# Reading an antibody interface on acyl carrier protein

Target, acyl carrier protein: MNEQEIFEKVQTIISEQLGVDKSQVTKDANFANDLGADSLDTVELVMAIEEAFNIEIPDDAAEQISNLQQAVDFISQKVAA

Starting design, antibody heavy and light variable domains: VH: QVQLVQSGAEVKKPGSSVKVSCKASGGISDLDLISWVRQAPGQGLEWMGWIILRSGLPNYAQKFQGRVIITADESSNTAYMELNSLKSEDTAVYYCAKMGFDYNPNGLFPSIGGLDIWGQGTMVTVSS VL: DIVLTQTPLSLPVSLGDQASISCRSSQSDLDSFGSNYFHWYLQKPGQSPKLLIYKVSNRASGVPDRFSGSGSGTDFTLKISRVEAEDLGVYFCSQHYSIRRQTFGAGTKLELK

This is the structural model for those sequences.
Amino acid sequence: MNEQEIFEKVQTIISEQLGVDKSQVTKDANFANDLGADSLDTVELVMAIEEAFNIEIPDDAAEQISNLQQAVDFISQKVAA
Amino acid sequence: QVQLVQSGAEVKKPGSSVKVSCKASGGISDLDLISWVRQAPGQGLEWMGWIILRSGLPNYAQKFQGRVIITADESSNTAYMELNSLKSEDTAVYYCAKMGFDYNPNGLFPSIGGLDIWGQGTMVTVSS
Amino acid sequence: DIVLTQTPLSLPVSLGDQASISCRSSQSDLDSFGSNYFHWYLQKPGQSPKLLIYKVSNRASGVPDRFSGSGSGTDFTLKISRVEAEDLGVYFCSQHYSIRRQTFGAGTKLELK
């Protein structure tokens, strides 16, 4: 799965989990500040991403992911490994 | 103050199931995460899983995957833990506990505190 | 899986002593995370565990300042500067690595000599 495929899959997950249009989920949109995620929304988003890609996201790593592109970068590394 | 009150002690036969309740009161919000932890007599603590009360979404420790079912009733602020196919080694005190969240303005994931509020525990004894 | 090794398993003290309890995580991977999510609990006989220290060094509400936590990487320490009778019991460390994995140490019993 290439980076563009990962990007689109994650973008869809974020749109569905946060209830926002895909057009709002830009690569740099901040989950909390731009997309209105609260603390539990972000936990649920981690759960959805882990399930969709069959990966584990350590808490420290998740704390450093605040937008779509950062999520894609992390997922690309985990899937390529 | 938030309180977690659990259902009473149970005695079960091997092969049966047990369902323990955990009712939250006193200002708990629908944003809280409830964990289940057990302690066999004279033993340490063992995490079983957790649930987000607001959404009813659970996550399970790998050891218990397939045997434990964690559910929630948001309208009553109650979480439930059901453990199936009971064995004598499942004899333990079962705790529910609330996980605290700290604000995290810069991340996908909140800054998680520890289990800051615990229920009183429910003794489950499995014997023939 | 992650194993937390506490030392010592039993710590006999006199009241007023300083006490030190260690917790080591088996997680040694260079890509490892979760080092900030170490917590300490005290369980007194017949009681539920109580949170003492969260995220390595933060005292929970109502916890006296004679309790302090420190550590980094895989090695973490709980110190009690002057043990009081109310501090006796079993101390557990824990690590929250991810939403899928939480682990507890086996416990350290703090008891009178």

Residues are numbered sequentially along each chain as shown. The site covers the target's helical stretch S39 to E50, with F31 and A32 on one side and D59 to S66 on the other. S39 is the serine that carries the phosphopantetheine arm in acyl carrier proteins. The surface mixes two characters: a greasy patch (F31, V43, L45, V46, M47, I65) and a ring of acids (D38, D41, E44, E50, E56, D59, D60, E63).

In the starting model, heavy L108 fills the greasy patch, heavy W50 covers V43, and heavy R54 pairs with D38 and D41. On the light chain, R100 pairs with E50 and R101 with E56. The structures are computed models, and whether an edit helps, hurts or leaves binding alone is likewise a computed judgment, not a measurement.

## 1. Heavy 57, light 35 and light 37

Would ordering the variant with L to F at position 57 of the heavy chain, plus S to K at position 35 and Y to W at position 37 of the light chain, give me a better binder than I have now? In the incumbent, heavy L57 packs against target E44, light S35 makes a backbone H-bond to D60, and light Y37 lies on D59, D60 and E63 with an H-bond to E63.

No, the prediction is a worse binder, so the starting design stays. F57 shifts to M47, K35 finds no stable partner, and W37 keeps D59 and E63 but not the H-bond. That lost polar contact may contribute, though the three edits can't be separated.

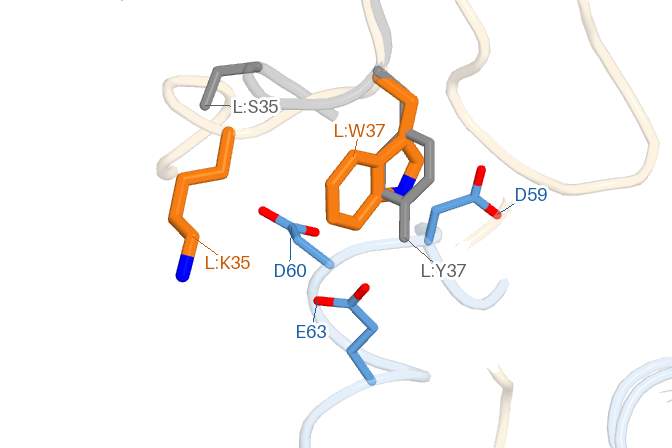
Light-chain edits Y to W at position 37 and S to K at position 35, near target D59, D60 and E63; old side chains are gray, new ones orange and target residues blue. Here and below, any dashes link polar atoms that lie close in one sampled model; the discussion ignores those that don't recur across predictions.

## 2. Heavy 101, 104 and 109

Compare the incumbent with a variant carrying three heavy-chain edits: F to L at position 101, N to I at position 104 and F to R at position 109. Which is predicted to bind the target more tightly? F101 packs against target L40, N104 only grazes E63, and F109 covers V43, V46, D59 and A62.

The variant does, and it becomes the incumbent. R109 now forms a salt bridge with D59 and lies along A62 and E63. L101 keeps L40 and adds S39, while I104 sits loosely near S39. A positive charge among acids is a likely part of the gain, but the edits came together.

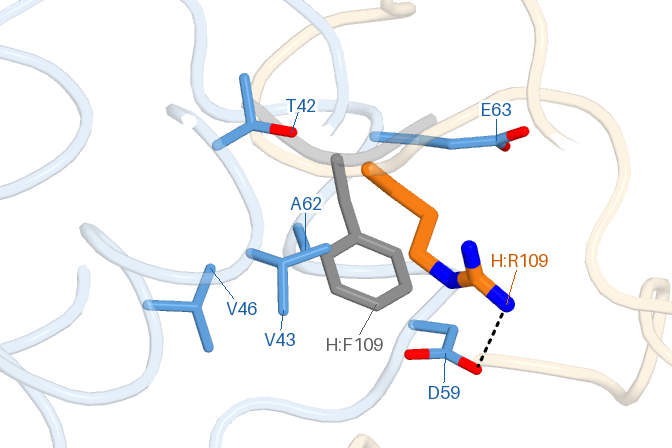
Heavy-chain edit F to R at position 109, with target T42, V43, V46, D59, A62 and E63.

## 3. Light 33, 37 and 55

Do F to Y at position 33, Y to R at position 37 and K to R at position 55, all in the light chain, improve binding, or are they a liability? F33 brushes target D60, Y37 packs against D59 and H-bonds to E63, and K55 has no stable contact.

Together they're a predicted liability, and the incumbent stays. Yet R37 gains salt bridges with D60 and E63, and Y33 reaches Q64; R55 still touches nothing. Heavy I52 loses V43, but the contacts don't really explain the result. A new charge pair is no guarantee of a better design.

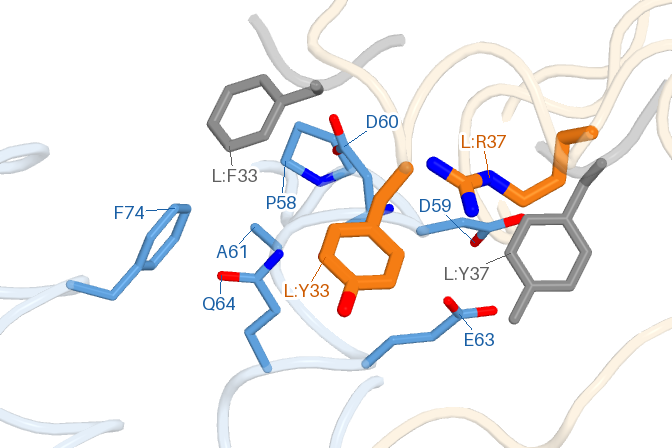
Light-chain edits Y to R at position 37 and F to Y at position 33, with target P58, D59, D60, A61, E63, Q64 and F74.

## 4. Heavy 108, light 99 and light 101

Does changing L to M at position 108 of the heavy chain, with I to L at position 99 and R to A at position 101 of the light chain, strengthen how the binder holds onto the target? Heavy L108 fills the pocket of F31, T42, L45, V46, A62 and I65, and its backbone bonds to the backbones of A62 and I65. Light I99 packs against V46, M47 and E50, and light R101 pairs with E56.

No, binding is predicted to get much weaker, and the incumbent stays. M108 keeps most of the pocket, L99 retreats to V43 alone, and A101 touches nothing. Losing the charge pair with E56 probably hurts, but its share is unknown.

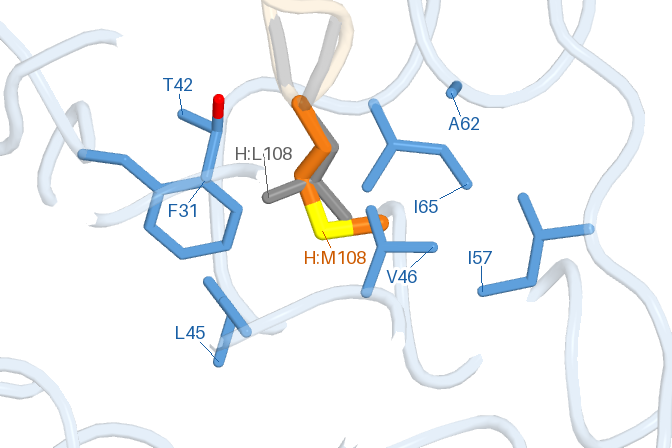
Heavy-chain edit L to M at position 108, with target F31, T42, L45, V46, I57, A62 and I65.

## 5. Heavy 107, heavy 109 and light 101

Would ordering G to D at position 107 and R to H at position 109 of the heavy chain, with R to K at position 101 of the light chain, give me a better binder? G107 skims target T42, A62, E63, I65 and S66; heavy R109 pairs with D59; light R101 pairs with E56.

No, a far worse one is expected, and the incumbent stays. K101 keeps its salt bridge, so the trouble more likely lies in the heavy chain. D107 sits against E63, acid beside acid, and H109 touches E63 but loses the charge pair with D59.

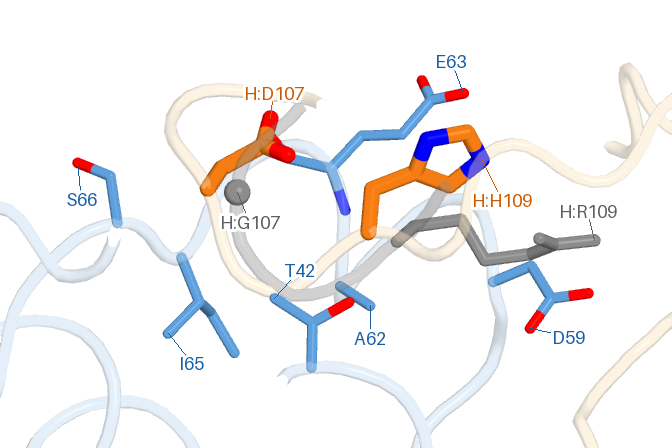
Heavy-chain edits R to H at position 109 and G to D at position 107, with target T42, D59, A62, E63, I65 and S66.

## 6. Heavy 103, heavy 108 and light 97

Compare the incumbent with a variant that has Y to I at position 103 and L to I at position 108 of the heavy chain, and Y to F at position 97 of the light chain. Which is predicted to bind more tightly? Y103 grazes target D38 and S39, L108 fills the greasy pocket, and light Y97 packs against E56 and P58 while its backbone bonds to that of D59.

Neither; they look equivalent, and the incumbent is kept. I108 still holds F31, V46, A62 and I65, F97 retains every contact of Y97, and I103 stays near S39. These are mostly swaps of like for like, which probably explains the small effect.

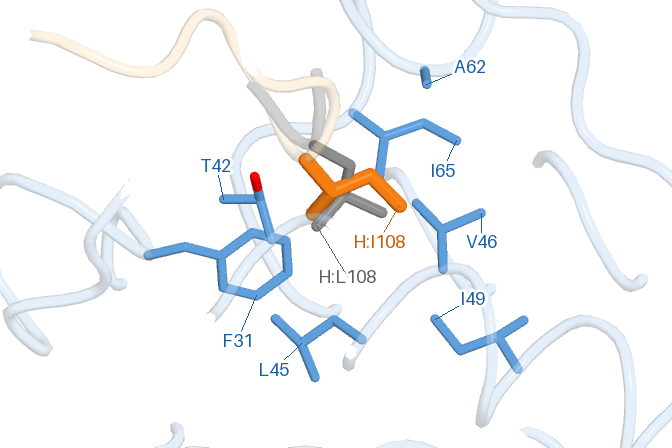
Heavy-chain edit L to I at position 108, with target F31, T42, L45, V46, I49, A62 and I65.

## 7. Heavy 54 and 107

Do R to I at position 54 and G to K at position 107, both in the heavy chain, improve binding, or are they a liability? R54 pairs with target D41 and packs against L40, while G107 skims the surface around E63 and I65.

They're a serious liability by prediction, and the incumbent stays. I54 has no stable contact, and K107 packs against E63. Heavy W50 also loses V43. An uncharged side chain can't replace the salt bridge with D41, which is a likely part of the loss.

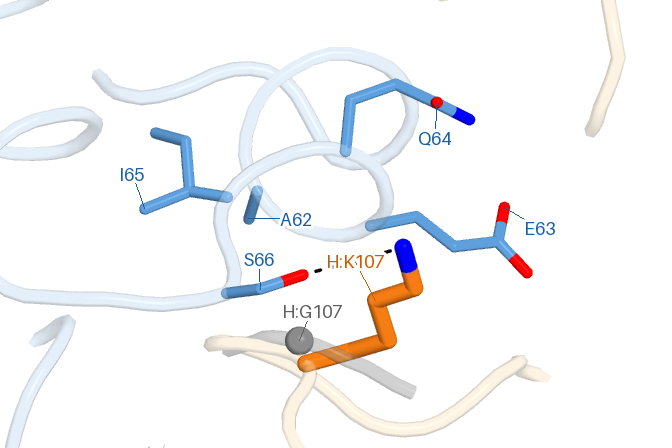
Heavy-chain edit G to K at position 107, with target A62, E63, Q64, I65 and S66.

## 8. Heavy 52, heavy 106 and light 37

Does changing I to L at position 52 and N to G at position 106 of the heavy chain, with Y to W at position 37 of the light chain, strengthen how the binder holds on? I52 packs against target L40, V43 and E44, N106 against E63, and light Y37 against D59 with an H-bond to E63.

No, binding is predicted to get much weaker, and the incumbent stays. L52 keeps L40 and V43, W37 moves its H-bond to D60, and G106 only nears S66. Glycine has no side chain to rest on E63, which may matter, though the edits aren't separable.

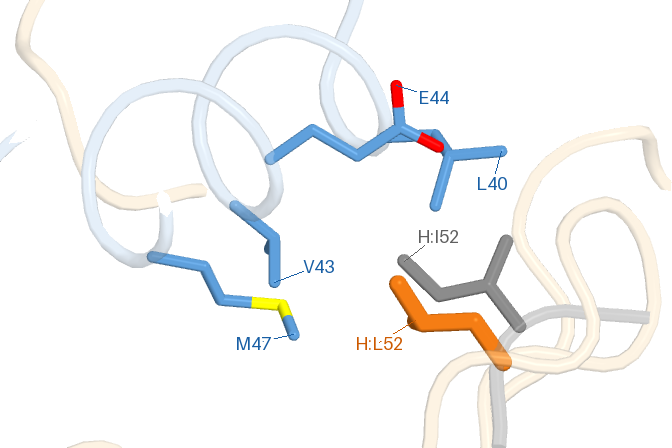
Heavy-chain edit I to L at position 52, with target L40, V43, E44 and M47.

## 9. Heavy 50 and light 35

Would ordering W to R at position 50 of the heavy chain and S to R at position 35 of the light chain give me a better binder? W50 packs against target V43 and M47; S35 lies near D60.

No, a far worse binder is predicted, and the incumbent stays. The model can't place this variant reliably, so there are no new contacts to read. Replacing a broad aromatic with a charge over two greasy residues is a plausible cause.

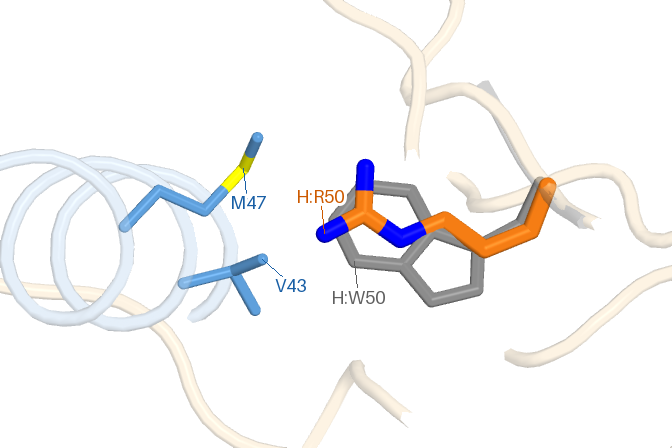
Heavy-chain edit W to R at position 50, with the variant laid onto the earlier design's pose, beside target V43 and M47.

## 10. Heavy 108, light 97 and light 101

Compare the incumbent with a variant carrying L to I at position 108 of the heavy chain, and Y to R at position 97 and R to E at position 101 of the light chain. Which is predicted to bind more tightly? L108 fills the greasy pocket, Y97 packs against target E56 and P58, and R101 pairs with E56.

The incumbent does, by a wide margin, and it stays. I108 sits as it did in step 6, where it was part of a neutral set, so suspicion falls on the light chain. R97 gains a salt bridge with E56, but E101 puts a negative charge close to that same acid, and repulsion is the likely problem.

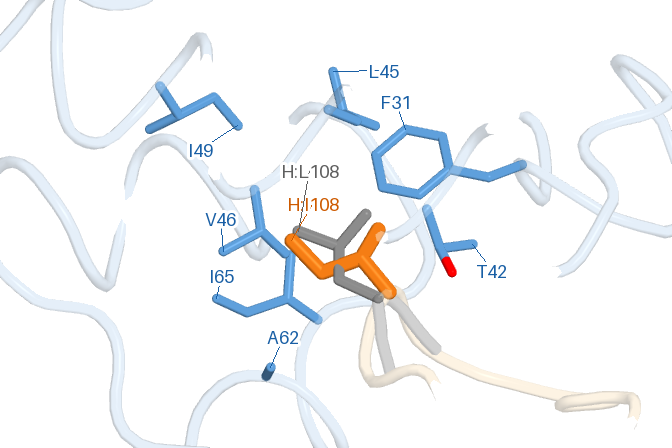
Heavy-chain edit L to I at position 108, with target F31, T42, L45, V46, I49, A62 and I65.

## 11. Heavy 108 and light 101

Do L to Q at position 108 of the heavy chain and R to H at position 101 of the light chain improve binding, or are they a liability? L108 fills the greasy pocket, and R101 pairs with target E56.

They're a predicted liability, and the incumbent stays. Q108 leaves the pocket entirely and packs against E63 and Q64, while H101 merely grazes E56. A polar amide is a poor match for a greasy pocket, and the weakened light-chain contact may add to the cost.

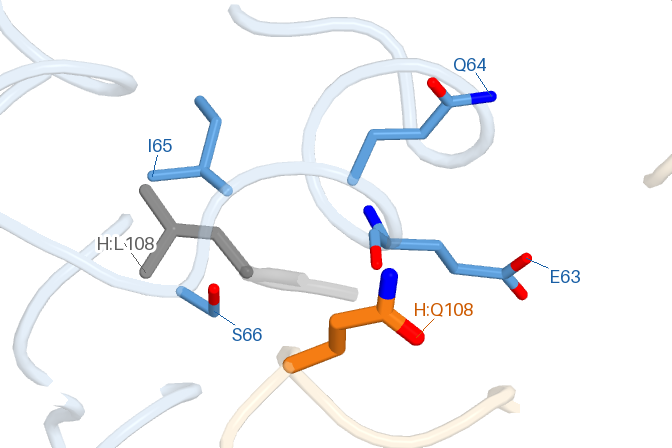
Heavy-chain edit L to Q at position 108, with the old binder laid onto the new pose, beside target E63, Q64, I65 and S66.

## 12. Heavy 103, light 35 and light 100

Does changing Y to T at position 103 of the heavy chain, with S to K at position 35 and R to Y at position 100 of the light chain, strengthen how the binder holds on? Y103 grazes target D38 and S39, S35 lies near D60, and R100 pairs with E50 and H-bonds to the backbone of I55.

No, binding is predicted to get weaker, and the incumbent stays. T103 gains a backbone-to-backbone H-bond with S39, K35 finds no partner, and Y100 packs against M47 and E50 with an H-bond to E50. A neutral tyrosine can't restore the salt bridge, a likely part of the loss.

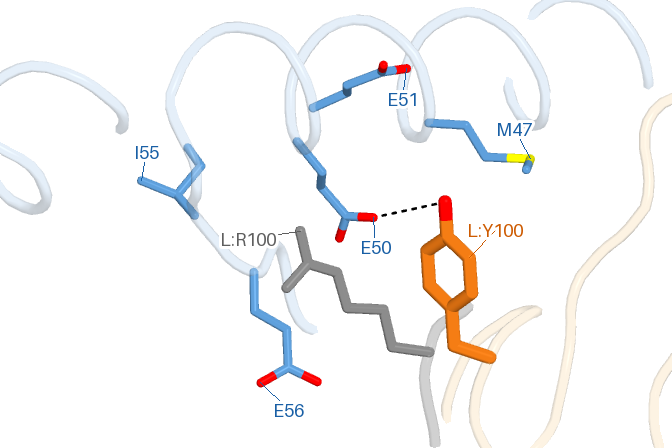
Light-chain edit R to Y at position 100, with target M47, E50, E51, I55 and E56.

## 13. Heavy 103 and light 102

Would ordering Y to G at position 103 of the heavy chain and Q to L at position 102 of the light chain give me a better binder? Y103 grazes target D38 and S39; Q102 has no stable contact.

Yes, a better binder is predicted, and it becomes the incumbent. G103 makes a backbone H-bond to S39, and L102 still touches nothing. Elsewhere, heavy W50 loses V43 and P105 loses A32, so the contacts don't account for the gain. T103 also bonded to S39 in a set that lost, so that bond alone is not the answer.

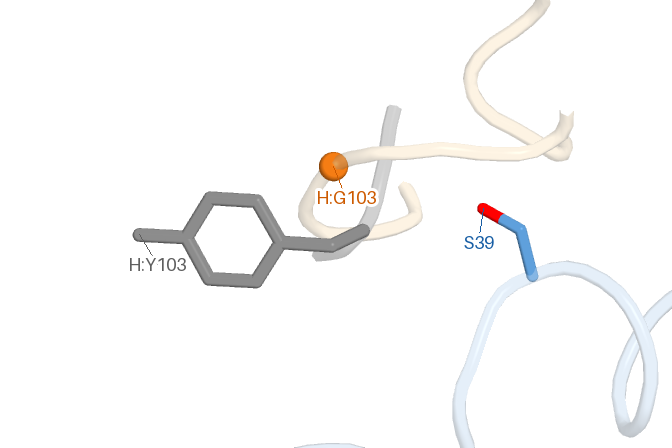
Heavy-chain edit Y to G at position 103, with target S39.

## 14. Heavy 31, heavy 106 and light 96

Compare the incumbent with a variant carrying L to S at position 31 and N to I at position 106 of the heavy chain, and H to S at position 96 of the light chain. Which is predicted to bind more tightly? L31 and H96 have no stable contact, and N106 packs against target E63.

The variant does, and it becomes the incumbent. I106 still lies on E63, S31 comes near L40, and S96 touches nothing. Heavy W50 regains V43 and P105 regains A32, while R109 trades its salt bridge with D59 for an H-bond to that residue's backbone. The recovered greasy contacts may help, but no single edit can claim the gain.

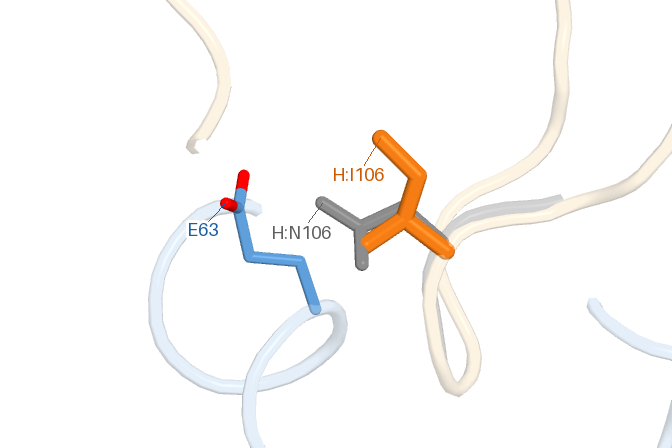
Heavy-chain edit N to I at position 106, with target E63.

## 15. Heavy 31, heavy 106 and light 31

Do S to L at position 31 and I to N at position 106 of the heavy chain, with D to Y at position 31 of the light chain, improve binding, or are they a liability? The two heavy-chain edits restore earlier residues. S31 lies near target L40, I106 packs against E63, and light D31 grazes E63.

Neither; the set is predicted to be neutral, and the incumbent is kept. N106 adds an H-bond to E63, but light S32 loses its backbone H-bond to the same residue, perhaps a rough balance. L31 and Y31 make no stable contact.

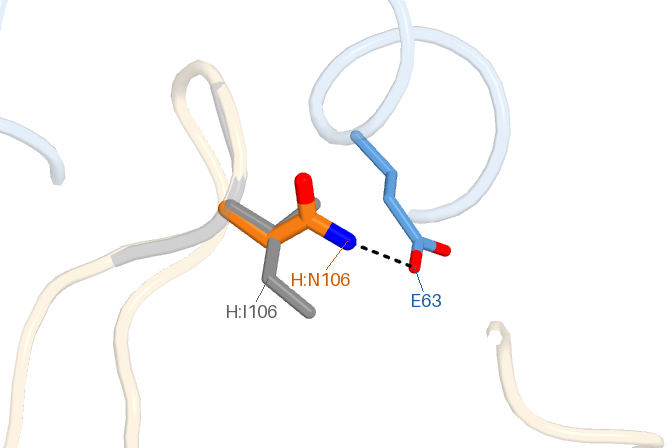
Heavy-chain edit I to N at position 106, with target E63.

## 16. Heavy 32, 104 and 107

Does changing D to L at position 32, I to V at position 104 and G to R at position 107, all in the heavy chain, strengthen how the binder holds on? D32 grazes target L40, I104 grazes A32 and S39, and G107 skims T42, A62, E63, I65 and S66.

No, binding is predicted to get much weaker, and the incumbent stays. R107 gains plenty: an H-bond to the backbone of E63 and packing on E63, Q64, I65 and S66. But light S32 loses its H-bonds to E63, L32 touches nothing, and V104 only nears S39. A bulky side chain at 107 may disturb its surroundings, though the edits came together.

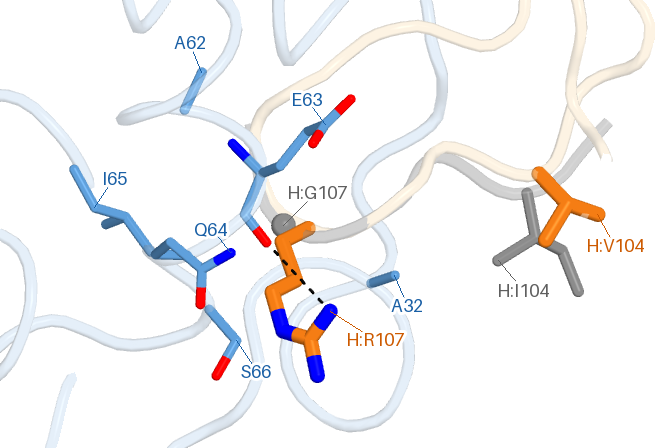
Heavy-chain edits G to R at position 107 and I to V at position 104, with target A32, A62, E63, Q64, I65 and S66.

## The design that comes out ahead

The best design overall is the one from step 14, which also carries the edits of steps 2 and 13. It is predicted to be far better than the starting design.

Final design, heavy and light variable domains: VH: QVQLVQSGAEVKKPGSSVKVSCKASGGISDSDLISWVRQAPGQGLEWMGWIILRSGLPNYAQKFQGRVIITADESSNTAYMELNSLKSEDTAVYYCAKMGLDGIPIGLRPSIGGLDIWGQGTMVTVSS VL: DIVLTQTPLSLPVSLGDQASISCRSSQSDLDSFGSNYFHWYLQKPGQSPKLLIYKVSNRASGVPDRFSGSGSGTDFTLKISRVEAEDLGVYFCSQSYSIRRLTFGAGTKLELK

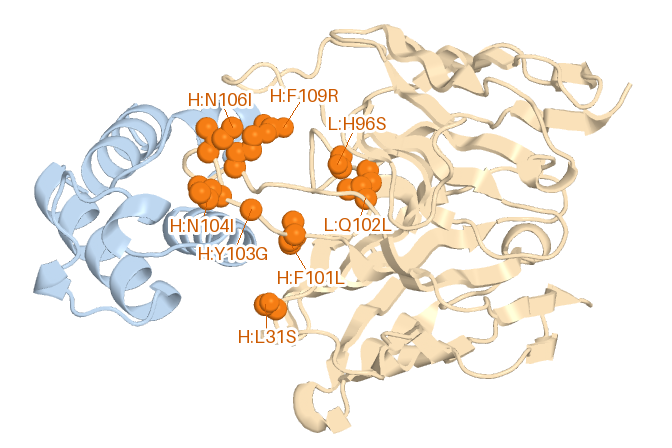
The whole final complex, with the target pale blue, the binder pale orange and the side chains that differ from the start shown as orange spheres.

## What this target wants from a binder

The predictions favor a greasy side chain at heavy 108, the residue that fills the pocket of F31, V46, A62 and I65. Leucine serves well, and isoleucine was tolerated in one set. Glutamine left the pocket, and methionine appeared only in a set that lost badly. Heavy W50, over V43 and M47, looks worth keeping aromatic.

Around that core, the acids favor positive charge in the right places: heavy R54 facing D41 and E44, heavy R109 near D59 and E63, and light R100 facing E50. At light 101, every replacement for arginine sat in a losing set, even the lysine that kept the salt bridge with E56, so arginine is the cautious choice. Charge isn't a cure-all, though. Arginine at light 37 gained two salt bridges in a set that still lost, and the positive residues tried at light 35 never helped.

Heavy G107 is best left alone: aspartate, lysine and arginine there all came with large predicted losses, always alongside other edits. Heavy 103 accepts glycine, and heavy 106 seems to suit either isoleucine or asparagine against E63. The main things to avoid are acids facing the target's acids, polar groups in the greasy pocket, and judging an edit only by how many contacts it gains.